Side-Chain Substitutions in a Nanobody Designed Against a Spider Phosphopantetheinyl Transferase

The target was L-aminoadipate-semialdehyde dehydrogenase-phosphopantetheinyl transferase from the spider Argiope bruennichi, and the binder was a 112-residue nanobody. All structures and binding effects described here were computed, not measured.

Target sequence: MVGRLLMRKVVNECLGFPYNEISFSRSSSGKPFLEKCDGFDFNISHHGDFCVLAAEYNCRVGVDVMKVEYRGKETSIEEYFSLMKRLFSSHEWNFIAQPGSEKEQLSRFYRVWCLKESCVKATGFGLAFNLQGLSFSCPTPILNQGIITEDTTVYENGNLKPQWKFEETFLDDNHCVAVATEPVHQENFEEKSMNQKILSFLHLMI

Starting nanobody: EVQLVESGGGLVQAGGSLRLSCVASGIIFDLLYMAWYRQPPGNERDWVATINTRTIFYADSVKGRFTVSRDNAKNTLYLQMNSLEPEDTATYYCWDLVRDIWGQGTLVTVSS

Predicted complex (target, then binder):
Amino acid sequence: MVGRLLMRKVVNECLGFPYNEISFSRSSSGKPFLEKCDGFDFNISHHGDFCVLAAEYNCRVGVDVMKVEYRGKETSIEEYFSLMKRLFSSHEWNFIAQPGSEKEQLSRFYRVWCLKESCVKATGFGLAFNLQGLSFSCPTPILNQGIITEDTTVYENGNLKPQWKFEETFLDDNHCVAVATEPVHQENFEEKSMNQKILSFLHLMI
Amino acid sequence: EVQLVESGGGLVQAGGSLRLSCVASGIIFDLLYMAWYRQPPGNERDWVATINTRTIFYADSVKGRFTVSRDNAKNTLYLQMNSLEPEDTATYYCWDLVRDIWGQGTLVTVSS
Repeated sequence: MVGRLLMRKVVNECLGFPYNEISFSRSSSGKPFLEKCDGFDFNISHHGDFCVLAAEYNCRVGVDVMKVEYRGKETSIEEYFSLMKRLFSSHEWNFIAQPGSEKEQLSRFYRVWCLKESCVKATGFGLAFNLQGLSFSCPTPILNQGIITEDTTVYENGNLKPQWKFEETFLDDNHCVAVATEPVHQENFEEKSMNQKILSFLHLMI
Repeated sequence: EVQLVESGGGLVQAGGSLRLSCVASGIIFDLLYMAWYRQPPGNERDWVATINTRTIFYADSVKGRFTVSRDNAKNTLYLQMNSLEPEDTATYYCWDLVRDIWGQGTLVTVSS
């Protein structure tokens, strides 16, 4: 599995574990974690032509990659969005449905979806029940390849959740990625010089 | 008009297994955000499991015993139930979270 090779490579290069000492397990929600390394979290996602990994210390980490493409088959984009209405909040729909080409609207649609999935993957169960109550605000309207956008925020049931951090970009013309991190430690907020985020990806040619 | 139809319920002995199906029909439909709920006799509906695009979440009471899977080519969601206990007796429903559509339910009875 290409994703397992990427995980092992990142652990070897960033943590210095010999390959024969790298062991992964799964949590009760099915999320993989690294044995013998408290405080290290990671997540992996595969969609379209990419497999992506995000890792961080002292945070829960979720990552999602989405290929921007129309999947409404014979329906119009407006009809497809109507069928998907409960996926997003009213605030998010106002962002998605702003005037523009179909490609621009689809890019916004998948961007917000990718943000939601990254957040759900980082923490799991409670957020999966209330997709409309989880509402993203995107001050930067367009993501650009090679630029990391970090100003996106999330509201849960109307309350800003400033502990969540999001990093977004396009990997190419048709793939967006979102990384969600939330601090897990409740001790003092002393930052260490080793607090580094890892975003790694592999372009799959298949 | 989207419809969800559950099937596969029945009577099973404690410790046994049962596989439920939820077939979606109607307009164009992706089984992206689906859930299984159950309603024990005389009680409220309880959450069993949720599947989003790539992640499945389970209630603590069913973890390790129940498995959700999906076949998008058949528009079908499955619930594999193993090591059944009398407390699992309920009407099981599938729910399309995005469209807010419920199936009619399938009854599972676990005898001791």

Residues are numbered sequentially along each chain, without an antibody numbering scheme. The site on the target combined helical residues, including Leu83, Arg86, Trp113, Glu117 and Phe129, with strand residues such as His46, Asp64 and Met66. Each design was made from, and compared with, the best nanobody so far, called the template.

Carrying I28E in CDR1, the first design was predicted to bind worse than the template. Ile28 had only grazed the target's Lys73, and the glutamate variant could not be placed reliably on the target. So marginal a contact does not explain the loss. Ile28 was retained.

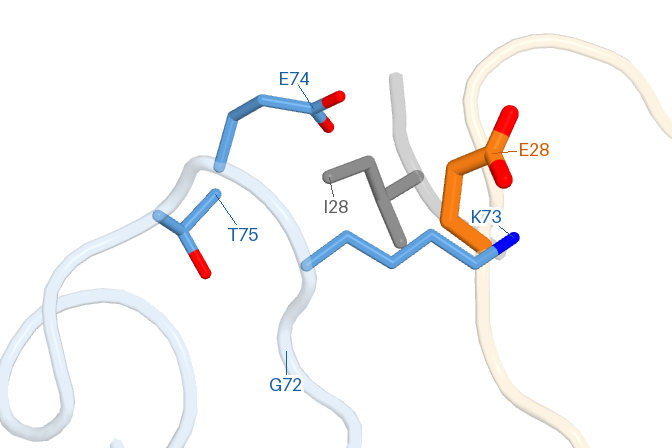
I28E is laid onto the earlier pose beside target residues Gly72 to Thr75, with the old side chain gray, the new one orange and the target's residues blue. Throughout, dashed lines are the polar contacts of just the one model drawn; the description keeps to bonds found in a majority of the models.

Introduced into CDR2, R54H left predicted binding about the same. Arg54 had hydrogen-bonded to the backbone of the target's His46, whereas histidine bonded to Asp64 and packed against Lys121. One polar attachment apparently compensated for the other, and the template was unchanged.

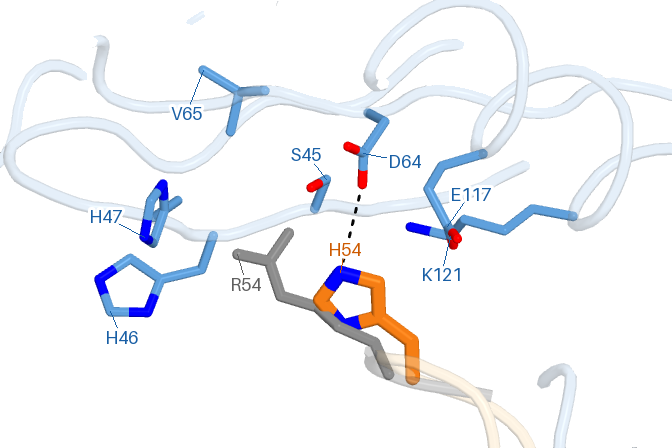
R54H is shown with target residues including His46, Asp64 and Lys121.

With F57Y, also in CDR2, predicted binding stayed roughly level. Both rings lay against the target's Gly124 and Phe125, but tyrosine touched Ser29 in place of Ala128. The binder's Trp47 gained contact with Phe125, while its Thr53 and Arg54 lost hydrogen bonds to Glu117 and His46. These changes may have offset one another, and Phe57 stayed.

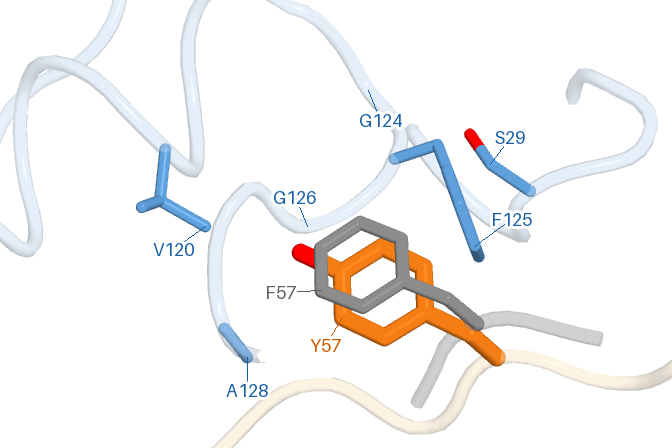
F57Y is shown with target residues including Ser29, Gly124, Phe125 and Ala128.

For predicted binding, the combination of I28V, F57H and L97D was harmful. No dependable model of the complex emerged. Histidine offered a more polar ring to the target's Gly124 and Phe125, and aspartate put a charge in CDR3 where Leu97 had bonded through its backbone to Arg86. Valine shortened a peripheral side chain. No single substitution could be blamed, and all were discarded.

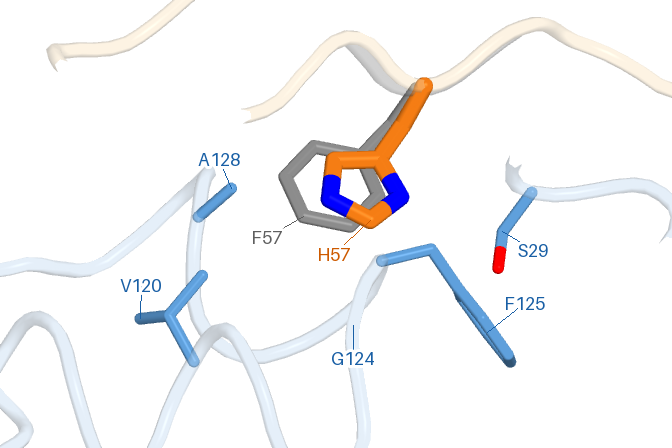
F57H is laid onto the earlier pose near target residues Gly124, Phe125 and Ala128.

Carrying D30L in CDR1, the binder was expected to bind less well than the template. Asp30 had barely reached the target's Arg71, and the position of the leucine variant was uncertain. A carboxylate near an arginine can be attractive even without close contact, so removing the charge may have mattered. Asp30 was kept.

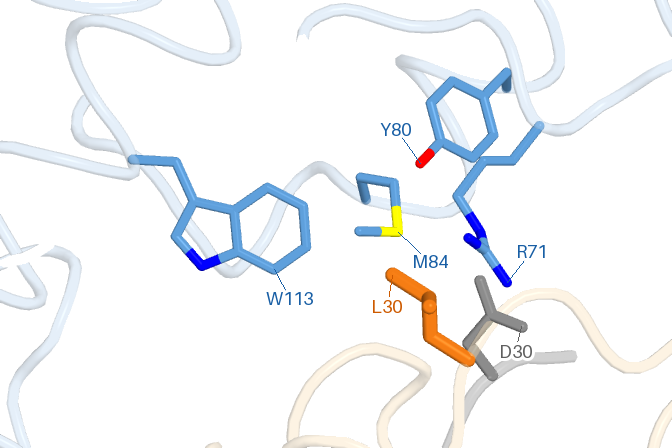
D30L is shown with target residues Arg71, Tyr80, Met84 and Trp113.

Placed in CDR3, L97Y strengthened predicted binding. Tyrosine preserved the hydrogen bond from this position's backbone to the target's Arg86, added another to the backbone of Arg86, and packed against Arg86, Phe129 and Leu131. A large ring with a polar tip plausibly suited this mixture of nonpolar surface and exposed backbone. The design became the template, even though the binder's Arg54 now lay near the like charge of the target's Lys121.

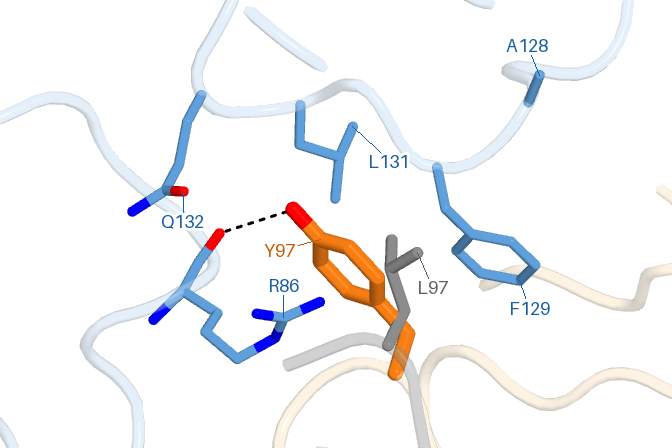
L97Y is shown with target residues including Arg86, Phe129 and Leu131.

The charge reversal R54E moved predicted binding in neither direction. In the new template, Arg54 formed a salt bridge with the target's Asp64 while lying near Lys121. Glutamate inverted this arrangement, pairing with Lys121 while lying near Asp64, and it also hydrogen-bonded to Ser45 and the His46 backbone. With an acid and a base both close by, either charge probably met attraction and repulsion together. The substitution was not adopted.

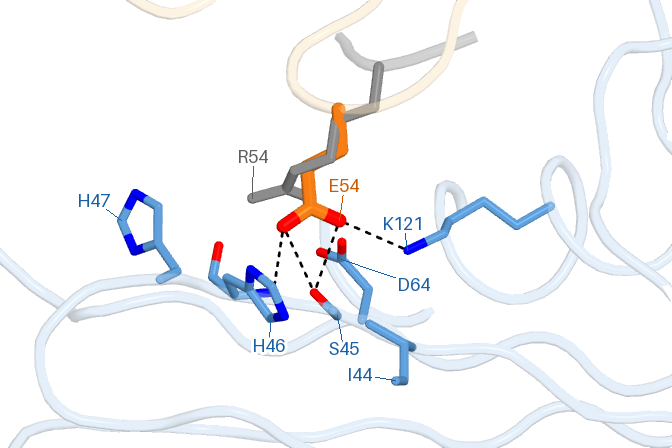
R54E is shown with target residues including Ser45, His46, Asp64 and Lys121.

Together, F29L, Y33L and F57M were very harmful to predicted binding. In CDR1, Phe29 had packed against the target's Gly72, Tyr80 and Leu83, while Tyr33 had touched Leu87 and Leu131 and hydrogen-bonded to Trp113 and Glu117. Phe57 had rested on Ser29, Phe125 and Gly126. The variant had no convincing binding orientation. Losing broad aromatic surfaces and the tyrosine hydroxyl was a likely cause, although the individual effects could not be separated. The template stood.

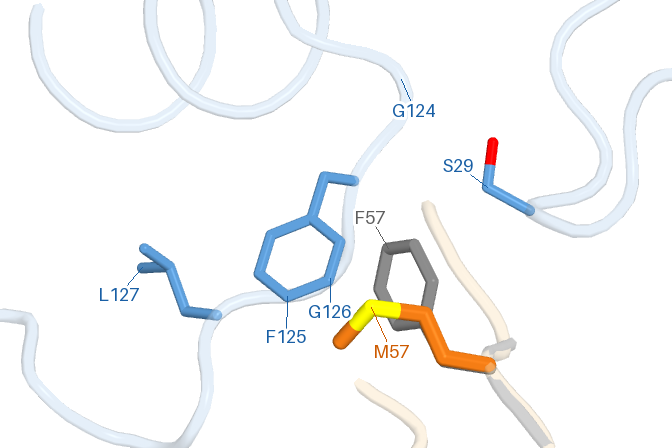
F57M is laid onto the earlier pose near target residues Ser29, Phe125 and Gly126.

Carrying A35N in CDR1, the binder was predicted to bind much like the template. Ala35 had packed against the target's Phe129, which the more polar asparagine only brushed, while the binder's Tyr33 gained packing against Glu117. The alanine contact seemed to be minor or readily offset. Ala35 remained.

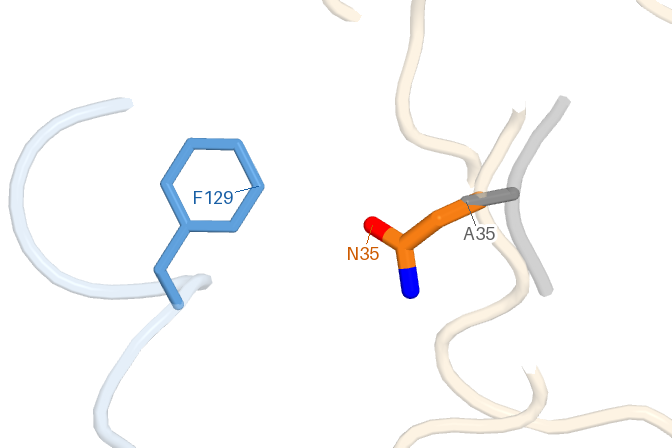
A35N is shown beside the target's Phe129.

Substituted into CDR3, W95R severely impaired predicted binding. Trp95 had packed against the target's Phe129, and the arginine variant could not be positioned with confidence. A flexible, charged chain was probably a poor replacement for the broad indole ring, particularly with the target's positive Arg86 in the vicinity. Trp95 was retained.

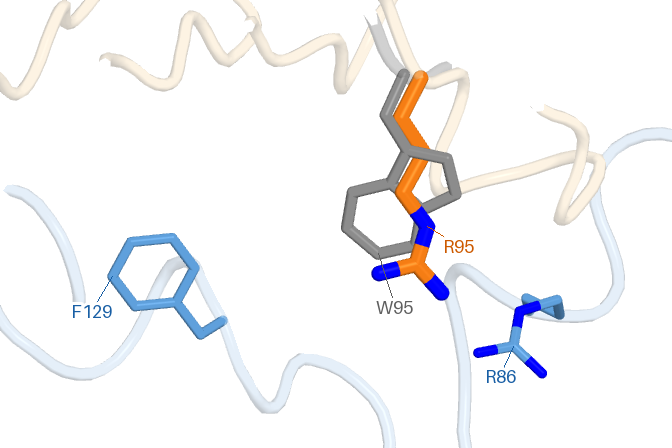
W95R is shown with target residues Arg86 and Phe129.

With Y97R, predicted binding declined. Arginine still touched the target's Phe129, but it lost both of the tyrosine's hydrogen bonds to Arg86 and its packing against Arg86 and Leu131. Bringing one positive side chain toward another may have contributed, and length alone evidently did not reproduce the ring's fit. Tyr97 stayed.

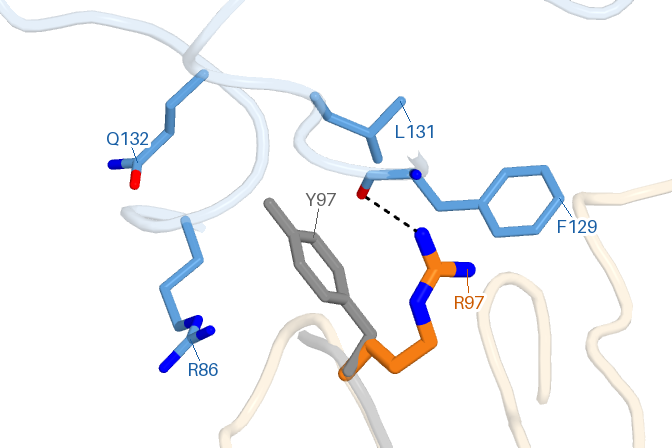
Y97R is shown with target residues Arg86, Phe129, Leu131 and Gln132.

For predicted binding, N52L, R54H and R99L together were beneficial. In CDR2, Asn52 had scarcely touched the target's Glu117 and Val120, whereas leucine packed against both and against Trp113. His54 replaced the arginine's salt bridge to Asp64 with a hydrogen bond, packed against His47, Asp64 and Met66, and bonded through its backbone to Glu117. In CDR3, Arg99 had made no lasting contact, but Leu99 reached Leu83. Elsewhere, the binder's Tyr33 traded its bond to Glu117 for one to the Ala128 backbone, and Tyr97 lost contact with Leu131.

Added nonpolar packing was a reasonable explanation, especially as R54H alone had been neutral in an earlier template. Neither leucine was tested separately, however, so the credit belonged to the set, which became the new template.

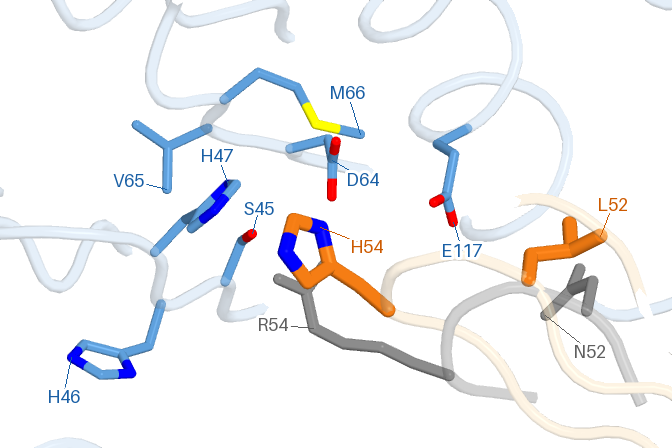
R54H and N52L are shown with target residues including His47, Asp64, Met66 and Glu117.

Carrying T55I in CDR2, the binder was expected to bind about as well as the template. Thr55 had hydrogen-bonded to the target's Glu117 and packed against Lys121. Isoleucine, lacking a hydroxyl, kept only the packing, and the binder's His54 lost contact with Met66. The hydrogen bond therefore appeared dispensable, and the template was left as it was.

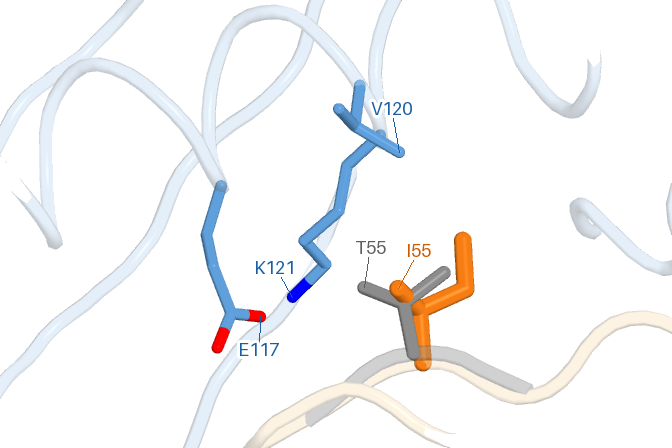
T55I is shown with target residues Glu117, Val120 and Lys121.

At the same position, T55S improved predicted binding. Serine kept the hydrogen bond to the target's Glu117 but no longer packed against Lys121, and the binder's Thr53 lost a hydrogen bond to Glu117. These contacts do not account for the gain, although a smaller, unbranched side chain may have let the loop settle more easily. This design became the template.

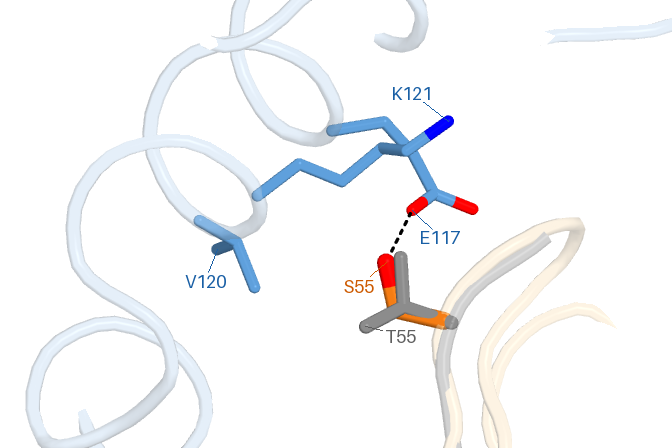
T55S is shown with target residues Glu117, Val120 and Lys121.

With T53R in CDR2, predicted binding fell. Thr53 had packed against the target's Met66 and hydrogen-bonded to Trp113 and, through its backbone, to Glu117. Arginine formed a salt bridge with Asp64 and packed against Met66 and Glu117, but both hydrogen bonds disappeared and the binder shifted. Its Leu32 and Tyr33 gained contacts with Trp113, while Leu52 lost that contact and Asp30 lost its salt bridge to Arg71. The long side chain seemed to win one ion pair at the expense of the surrounding fit, and Thr53 was kept.

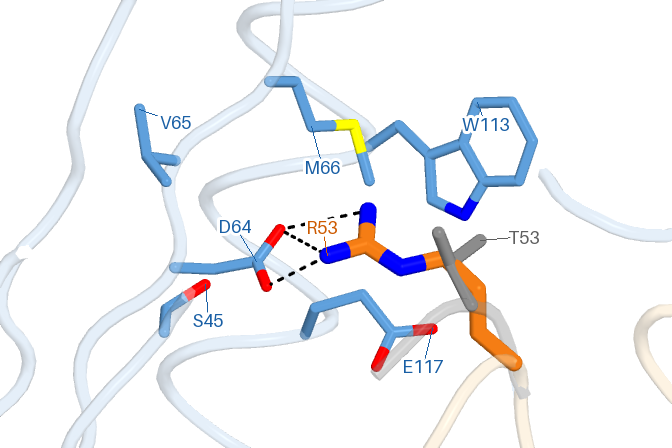
T53R is shown with target residues including Asp64, Met66, Trp113 and Glu117.

The best design overall carried N52L, R54H, T55S, L97Y and R99L. It was predicted to bind far better than the starting nanobody, although confidence in its modelled interface was only moderate.

Final nanobody: EVQLVESGGGLVQAGGSLRLSCVASGIIFDLLYMAWYRQPPGNERDWVATILTHSIFYADSVKGRFTVSRDNAKNTLYLQMNSLEPEDTATYYCWDYVLDIWGQGTLVTVSS

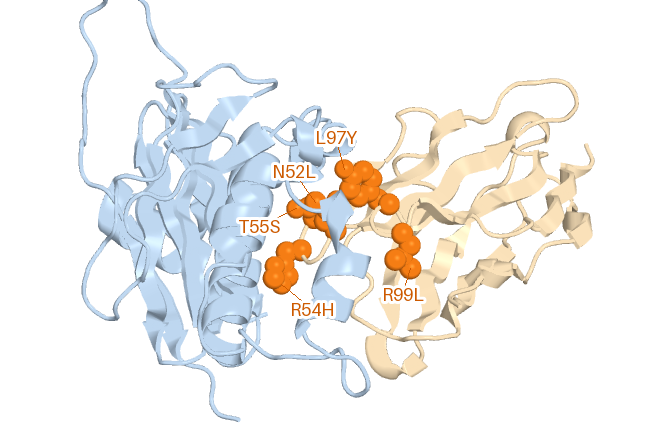
The final complex is shown with the target pale blue, the binder pale orange and the side chains that differ from the start as orange spheres.

For this target, the predictions favored aromatic side chains in CDR3, with tryptophan at binder position 95 and tyrosine at 97, the latter hydrogen-bonded to the target's Arg86. They favored leucines at 52 and 99, against the target's Trp113 and Leu83, as part of a set with His54. The rings at binder positions 29, 33 and 57 were best kept as a group, although tyrosine also served at 57. Near the target's Glu117, compact hydroxyl residues were preferred, threonine at 53 and serine at 55, while position 54 tolerated either charge or histidine. The binder's Asp30 and Asp100 supplied acidic partners for the target's Arg71 and Arg86. The predictions disfavored arginine at 53, 95 or 97, glutamate at 28, leucine at 30, and replacing the rings at 29, 33 and 57 together with aliphatic chains.